# Designing a minibinder against YacG

The target is the bacterial DNA gyrase inhibitor YacG.

Target sequence: MKAFENIIKKIFGARVRALRTEKGWSQADFAFECGLHRTYIGAVERGEHDISLENIKKIADTFRVDIAELF

Starting binder sequence: SELEKIAKELKERREKLKKEFEEIKKIFAGMEPTEEAKEILAFTDHLLKQFDKIVESYKKTGMKALKEELEVILDGIEEMNELLMEMAKQ

Here is the predicted structure of the unmutated complex.
């Protein structure tokens, strides 16, 4: 199951990175827009960090997308 | 173009992984999958559908960043097929 969880984190991170770059935002810009720390955003995009539901919602709200679009 | 060549290669890889997933589903049809296996099966199906949605978006936007995202999705599908096959042999 740890392998499955790691795959989900990689998929989520890749999706976040794609949406951020589509907006033309740096990681720092995106972190500011979300109210999250820049280093946290970097780790999230690389699939290296567990993501709380609260932070998933902040990211979805920042992109103005449904949470399901992040997976 | 370079983007069309990349898209063709990714679609071919997607089709290979889909065929492998279909064979895996046949194996699980002959057994009762664990809850873990059910989750992986469902998410693998989801990723195949997500690939197709992103490819359609690529045709509209032409963004090269889609290549990197599609490769991560295909890598995920490949790893899930490997997990499922290993689980089917237990």
């Amino acid at each position: 199951m740890k392998a499955f969880e790691n795959i989900i984190k990689k998929i989520f991170g890749a999706r976040v990175r794609a949406l951020r770059t589509e907006k033309g935002w740096s990681q720092a810009d995106f972190a500011f827009e979300c109210g999250l720390h820049r280093t946290y955003i970097g780790a999230v995009e690389r699939g290296e960090h567990d993501i709380s539901l609260e932070n998933i919602k902040k990211i979805a709200d920042t992109f103005r997308v449904d949470i399901a679009e992040l997976f | 173009s370079e983007l069309e060549k990349i898209a063709k290669e990714l679609k071919e890889r997607r089709e290979k992984l889909k065929k492998e997933f279909e064979e895996i589903k046949k194996i699980f049809a002959g057994m009762e999958p664990t809850e873990e296996a059910k989750e992986i099966l469902a998410f693998t199906d989801h990723l195949l559908k997500q690939f197709d949605k992103i490819v359609e978006s690529y045709k509209k936007t032409g963004m090269k960043a889609l290549k990197e995202e599609l490769e991560v999705i295909l890598d995920g599908i490949e790893e899930m097929n490997e997990l499922l096959m290993e689980m089917a042999k237990q």

All structures and binding effects described here are predicted, not measured.

## Variant 1

Gln50Ser/Glu69Asn changes two binder residues. Gln50, in helix 2, hydrogen-bonds to the backbone of target Phe71. Glu69, in helix 3, lies against target Arg15 and Ala18 and forms a salt bridge with the arginine.

The variant ranks higher and becomes the running best. Both polar links disappear, but Asn69 meets target Ala14, while binder Ile54 and Tyr58 reach target Arg15 and Ala18. A shift in packing may outweigh the lost bonds.

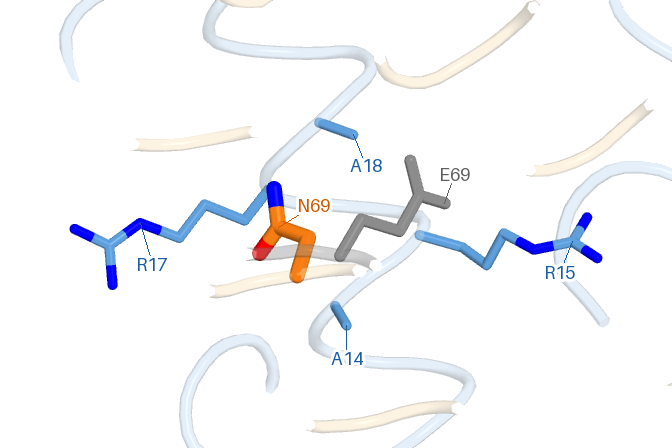
Glu69Asn near target Ala14, Arg15, Arg17 and Ala18, with the old side chain gray, the new one orange and target residues blue. Only one of the repeated predictions is pictured each time, with dashes for its possible hydrogen bonds; the text counts only contacts that most of the models share.

## Variant 2

In Tyr58Asp/Val72Met, the original tyrosine rests on target Ala18 and the valine on target Lys10 and Ala14.

The predicted loss is large, and no reliable complex emerges. Aspartate may be a poor substitute for a ring covering a nonpolar patch, or methionine may be too long for its site.

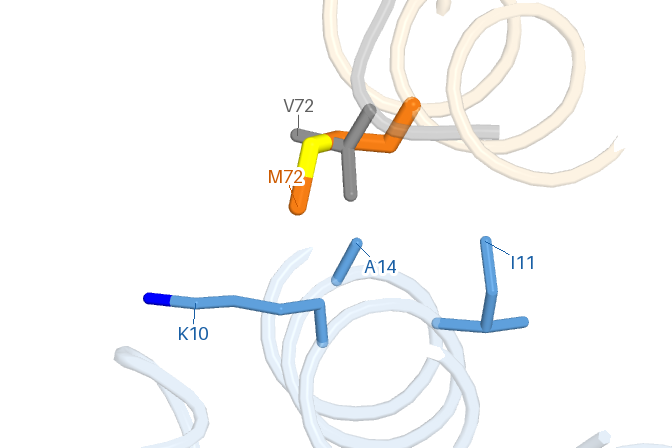
Val72Met beside target Lys10, Ile11 and Ala14.

## Variant 3

Glu39Ile/Gly76Met replaces two residues with marginal contacts: Glu39 grazes target Met1 and Phe4, and Gly76 grazes target Ile7 and Ile11.

This pair ranks far lower, with its placement on the target uncertain. Little contact need not mean spare room: glycine may be what lets helix 3 approach the isoleucines.

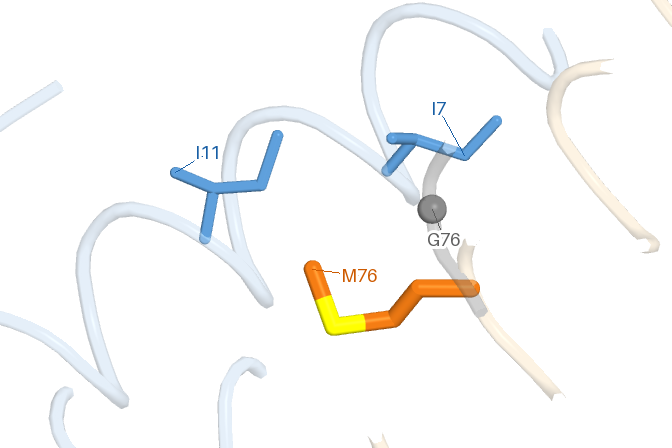
Gly76Met with target Ile7 and Ile11.

## Variant 4

Val55Ile/Ile73Arg alters a valine with no stable target contact and an isoleucine lying against target Ile11.

The variant is predicted to bind far better and takes over as the running best. Arg73 keeps the Ile11 contact and adds a hydrogen bond to the backbone of target Phe71. Arginine plausibly suits the site because its nonpolar stem can pack while its tip donates hydrogen bonds. Ile55 stays off the target but could act indirectly. Elsewhere, binder Lys53 forms a salt bridge with the target's Glu69.

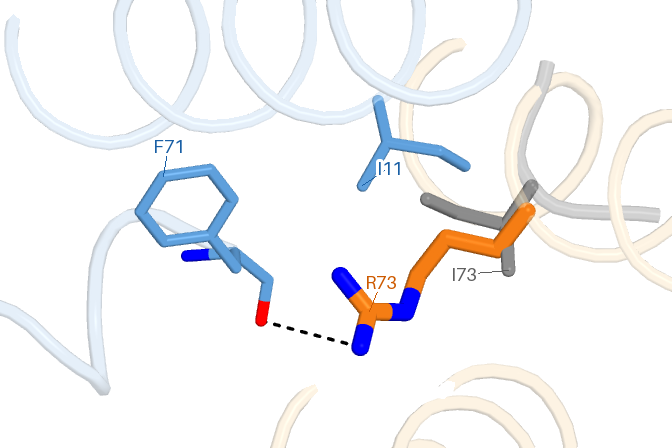
Ile73Arg with target Ile11 and Phe71.

## Variant 5

Ile40Phe/Val72Leu/Arg73Phe changes three packing residues. Ile40 touches target Phe4, Val72 touches target Lys10, Ile11 and Ala14, and Arg73 links target Ile11 and Phe71.

It ranks far lower, and the binder has no dependable position. Phenylalanine cannot supply arginine's hydrogen bond, and added bulk at 40 or 72 may crowd the interface.

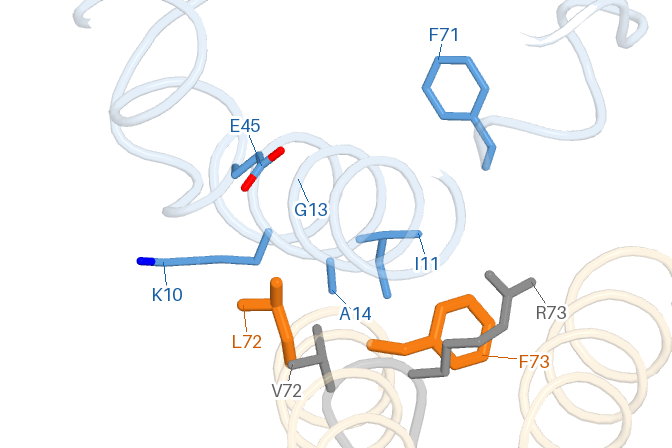
Val72Leu and Arg73Phe laid onto the earlier design's pose, near target Lys10, Ile11, Gly13, Ala14, Glu45 and Phe71.

## Variant 6

Met63Asn/Ala65Thr involves a loop methionine touching target Thr21 and Glu22, and a helix 3 alanine touching Thr21.

The ranking is essentially unchanged, so the running best stays. Asn63 only brushes the methionine's partners, while Thr65 extends its contacts to target Arg17 and Ala18. The effects may cancel, or this edge may tolerate modest changes.

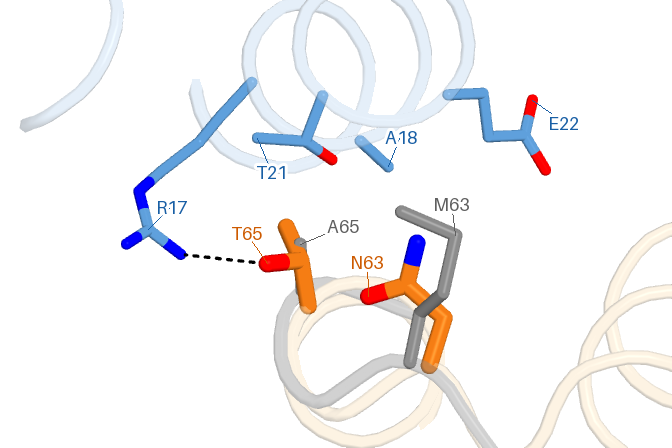
Ala65Thr and Met63Asn with target Arg17, Ala18, Thr21 and Glu22.

## Variant 7

In His46Leu/Leu83Phe, the outgoing histidine hydrogen-bonds to the backbone of target Phe71, and the outgoing leucine sits against target Ala3.

A large predicted loss follows. Neither new residue holds a lasting target contact. Leucine's side chain cannot form hydrogen bonds, and the rigid ring at 83 may fit poorly where leucine did.

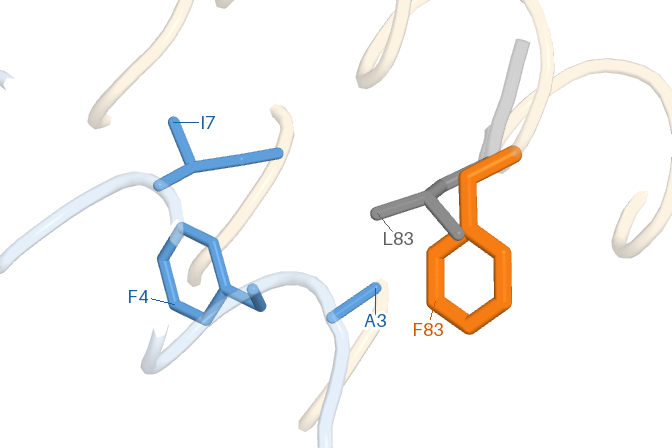
Leu83Phe near target Ala3, Phe4 and Ile7.

## Variant 8

Glu68Lys/Gly76Pro replaces a glutamate salt-bridged to target Arg17 and a glycine just touching target Ile7.

The design is predicted to bind far worse and yields no trustworthy complex. Either mutation could explain this: lysine puts a positive charge near Arg17, and proline tends to disrupt a helix.

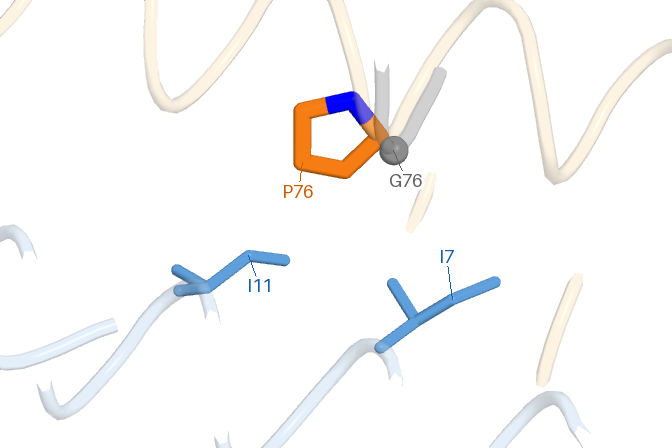
Gly76Pro with target Ile7 and Ile11.

## Variant 9

Leu47Phe/Ser50Asp acts on helix 2, where Leu47 contacts target Ile11 and Ser50 grazes target Phe71.

The variant ranks lower. Phe47 reaches target Ile8, Ile11 and Phe71, but binder Phe43 loses the latter two, so the new ring may just displace its neighbor. Asp50 makes little contact, and its charge may be costly beside a nonpolar patch.

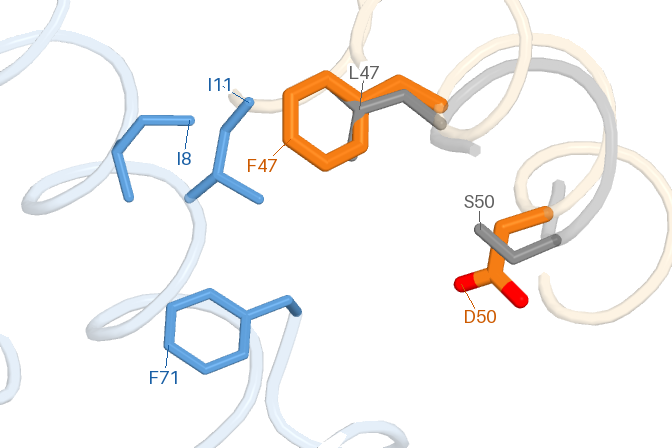
Leu47Phe and Ser50Asp with target Ile8, Ile11 and Phe71.

## Variant 10

Ala65Tyr/Arg73Met/Met80Ser spans helix 3. Ala65 touches target Thr21, Arg73 contacts Ile11 and bonds to Phe71 on the target, and Met80 covers target Phe4 and Ile7.

The result is a predicted loss. Tyr65 still touches Thr21, Met73 keeps Ile11 without the hydrogen bond, and Ser80 hardly reaches its partners. The missing bond and thinner hydrophobic packing are both likely costs.

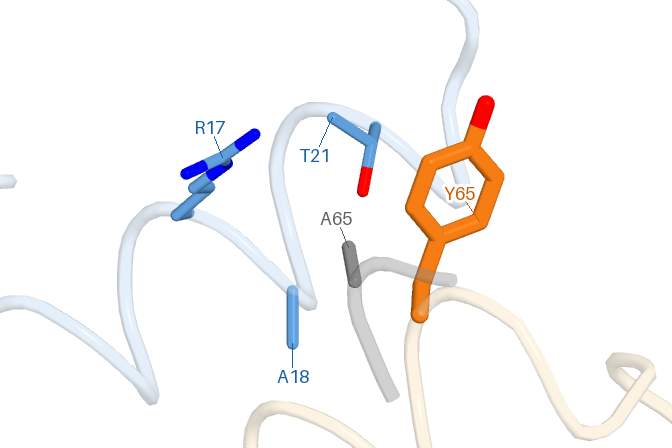
Ala65Tyr beside target Arg17, Ala18 and Thr21.

## Variant 11

In Glu36Asn/Phe43Tyr, the glutamate starts against target Met1 and the phenylalanine among target Phe4, Ile8, Ile11 and Phe71.

This design is predicted to bind worse. Asn36 retains Met1, but Tyr43 keeps only Phe4 and Ile8. Its hydroxyl may be unwelcome in such nonpolar surroundings, though losing the charge at 36 could also matter.

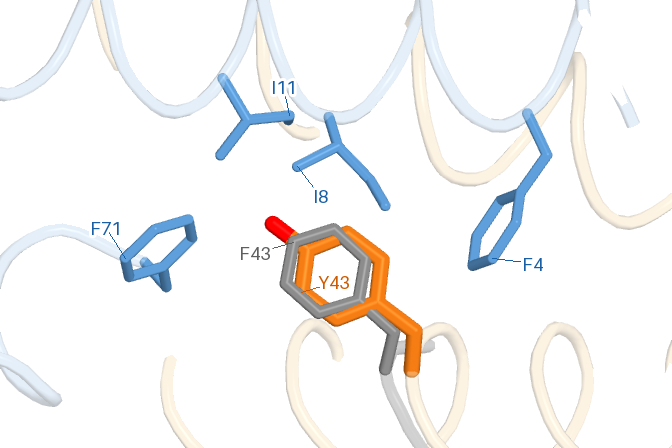
Phe43Tyr with target Phe4, Ile8, Ile11 and Phe71.

## Variant 12

Glu36Trp/His46Leu/Arg73Leu replaces the glutamate on target Met1 and both residues that bond to the backbone of target Phe71. Arg73 also touches target Ile11.

The ranking falls far lower, with no convincing docked arrangement. Removing both hydrogen-bonding side chains is a plausible cause, although the bulky tryptophan may contribute.

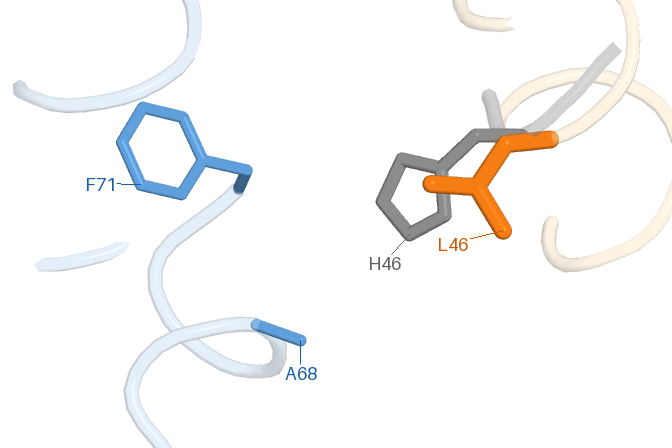
His46Leu laid onto the earlier design's pose, near target Ala68 and Phe71.

## Variant 13

Asn69Glu/Val72Ala returns binder position 69 to glutamate and shortens 72. Asn69 contacts target Ala14, Arg15 and Ala18, while Val72 contacts target Lys10, Ile11 and Ala14.

A predicted gain makes this the running best. Glu69 restores the salt bridge to target Arg15, and Ala72 only skims Ile11 and Ala14. The smaller residue may ease the fit. Since variant 1 gained while removing this same bridge, its value probably depends on the surrounding residues.

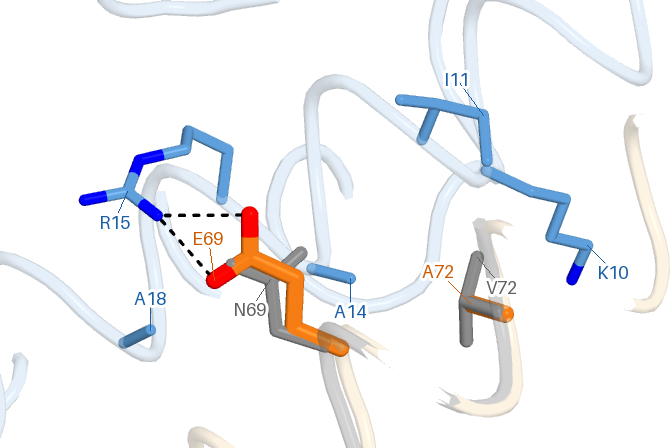
Asn69Glu and Val72Ala with target Lys10, Ile11, Ala14, Arg15 and Ala18.

## Variant 14

Glu69Lys/Met80Arg changes the glutamate that touches target Ala14 and pairs with Arg15, along with the methionine over target Phe4 and Ile7.

The predicted loss is large, leaving the binding mode unresolved. Lysine would likely repel Arg15, and arginine would bring charge into a hydrophobic patch.

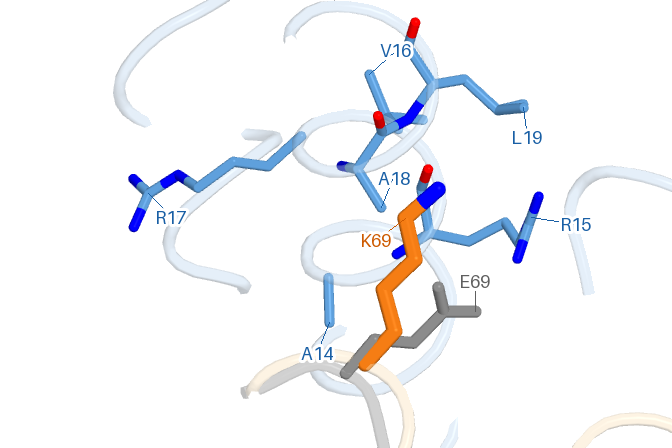
Glu69Lys laid onto the earlier design's pose, near target Ala14, Arg15, Val16, Arg17, Ala18 and Leu19.

## Variant 15

In Glu36Asp/Leu66Tyr/Leu83Met, Glu36 initially touches target Met1, Leu66 brushes target Ala18 and Glu22, and Leu83 touches target Ala3.

The variant ranks higher and is carried forward as the running best. Asp36 keeps Met1. Tyr66 packs against Ala18 and Glu22 and hydrogen-bonds to the latter, while flexible Met83 reaches both Ala3 and Phe4. Better coverage at both ends of the interface may explain the gain, though no mutation is tested alone.

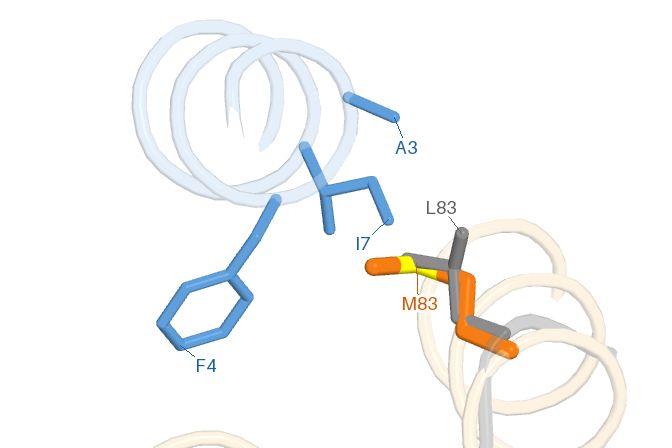
Leu83Met with target Ala3, Phe4 and Ile7.

## Variant 16

Phe43Leu/Arg73Ile replaces the ring contacting target Phe4, Ile8 and Phe71, and the arginine that touches target Ile11, bonds to Phe71 and lies near the like-charged Arg15.

It is predicted to bind far worse. Leu43 loses Phe71, while Ile73 loses the hydrogen bond and scarcely meets Ile11. The weaker hold on Phe71 apparently outweighs any relief from charge repulsion.

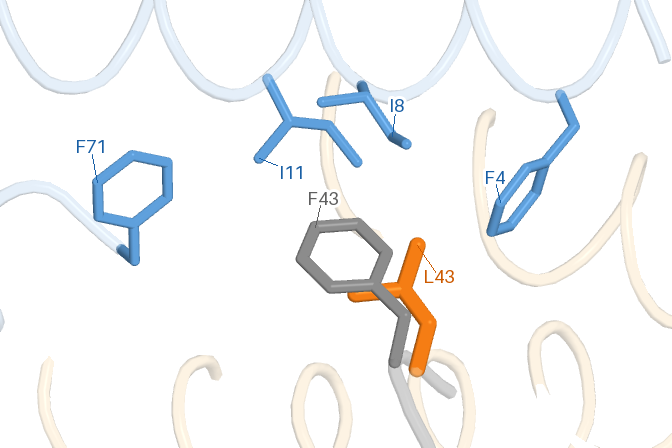
Phe43Leu with target Phe4, Ile8, Ile11 and Phe71.

## Variant 17

Asp36Asn/Tyr66Glu alters the aspartate on target Met1 and the tyrosine that covers target Ala18 and bonds to Glu22.

The pair ranks far lower, and no complex is modelled with confidence. Glutamate removes the ring and would likely face the negative charge of Glu22. Asn36 appears in a predicted loss for the second time, so it may share the blame.

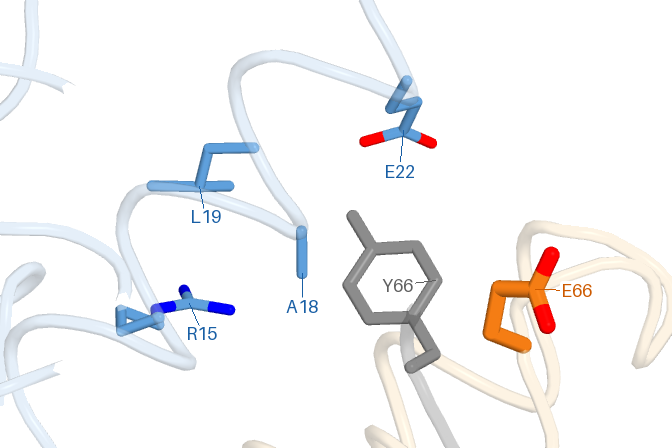
Tyr66Glu laid onto the earlier design's pose, near target Arg15, Ala18, Leu19 and Glu22.

## Variant 18

In Glu39Arg/Leu47Tyr, the original glutamate lies against target Phe4 and the leucine against target Ile11.

Predicted binding is about the same, and the running best is kept. Arg39 still touches Phe4, and Tyr47 adds target Ile8, while binder Met83 loses target Ala3. As in variant 9, a ring at 47 adds contact without a net predicted gain.

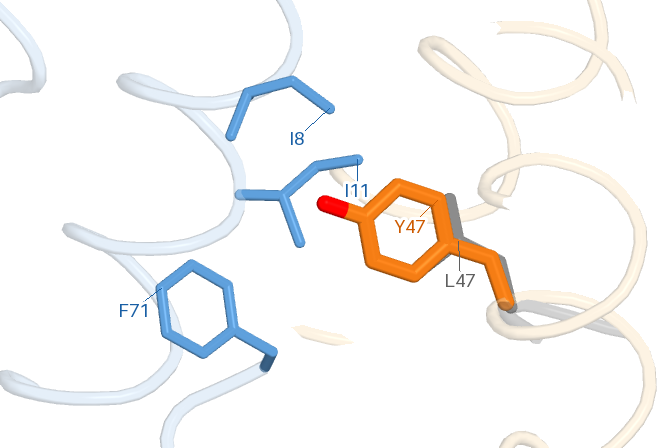
Leu47Tyr with target Ile8, Ile11 and Phe71.

## The final design

Variant 15 is the overall best. It ranks far higher than the start, has a confidently predicted interface, and carries Glu36Asp/Gln50Ser/Val55Ile/Leu66Tyr/Val72Ala/Ile73Arg/Leu83Met.

Final sequence: SELEKIAKELKERREKLKKEFEEIKKIFAGMEPTEDAKEILAFTDHLLKSFDKIIESYKKTGMKAYKEELEARLDGIEEMNEMLMEMAKQ

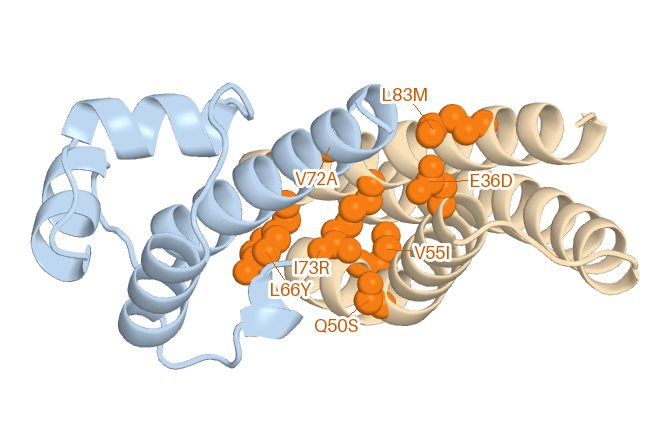
The final complex, with the target pale blue, the binder pale orange and side chains that differ from the start as orange spheres.

## What the predictions favor

Every variant combines mutations, so these preferences are inferences. The target's hydrophobic patch of Phe4, Ile7, Ile8 and Ile11 favors nonpolar partners: binder Ile40, Phe43, Leu47, Met80 and Met83. Small residues, Ala72 and Gly76, seem to let helix 3 sit close.

The backbone of target Phe71 favors hydrogen bonds from binder His46 and Arg73, and every variant replacing either ranks lower. Target Arg15 and Arg17 suit glutamates at binder 69 and 68, although 69 also accepts asparagine. Target Ala18 and Glu22 suit tyrosine at 66, and an acidic residue is favored at 36, beside target Met1.

The predictions argue against bulk at 72 or 76, proline within helix 3, replacing Phe43, polar residues at 80, lysine at 68 or 69, and glutamate at 66.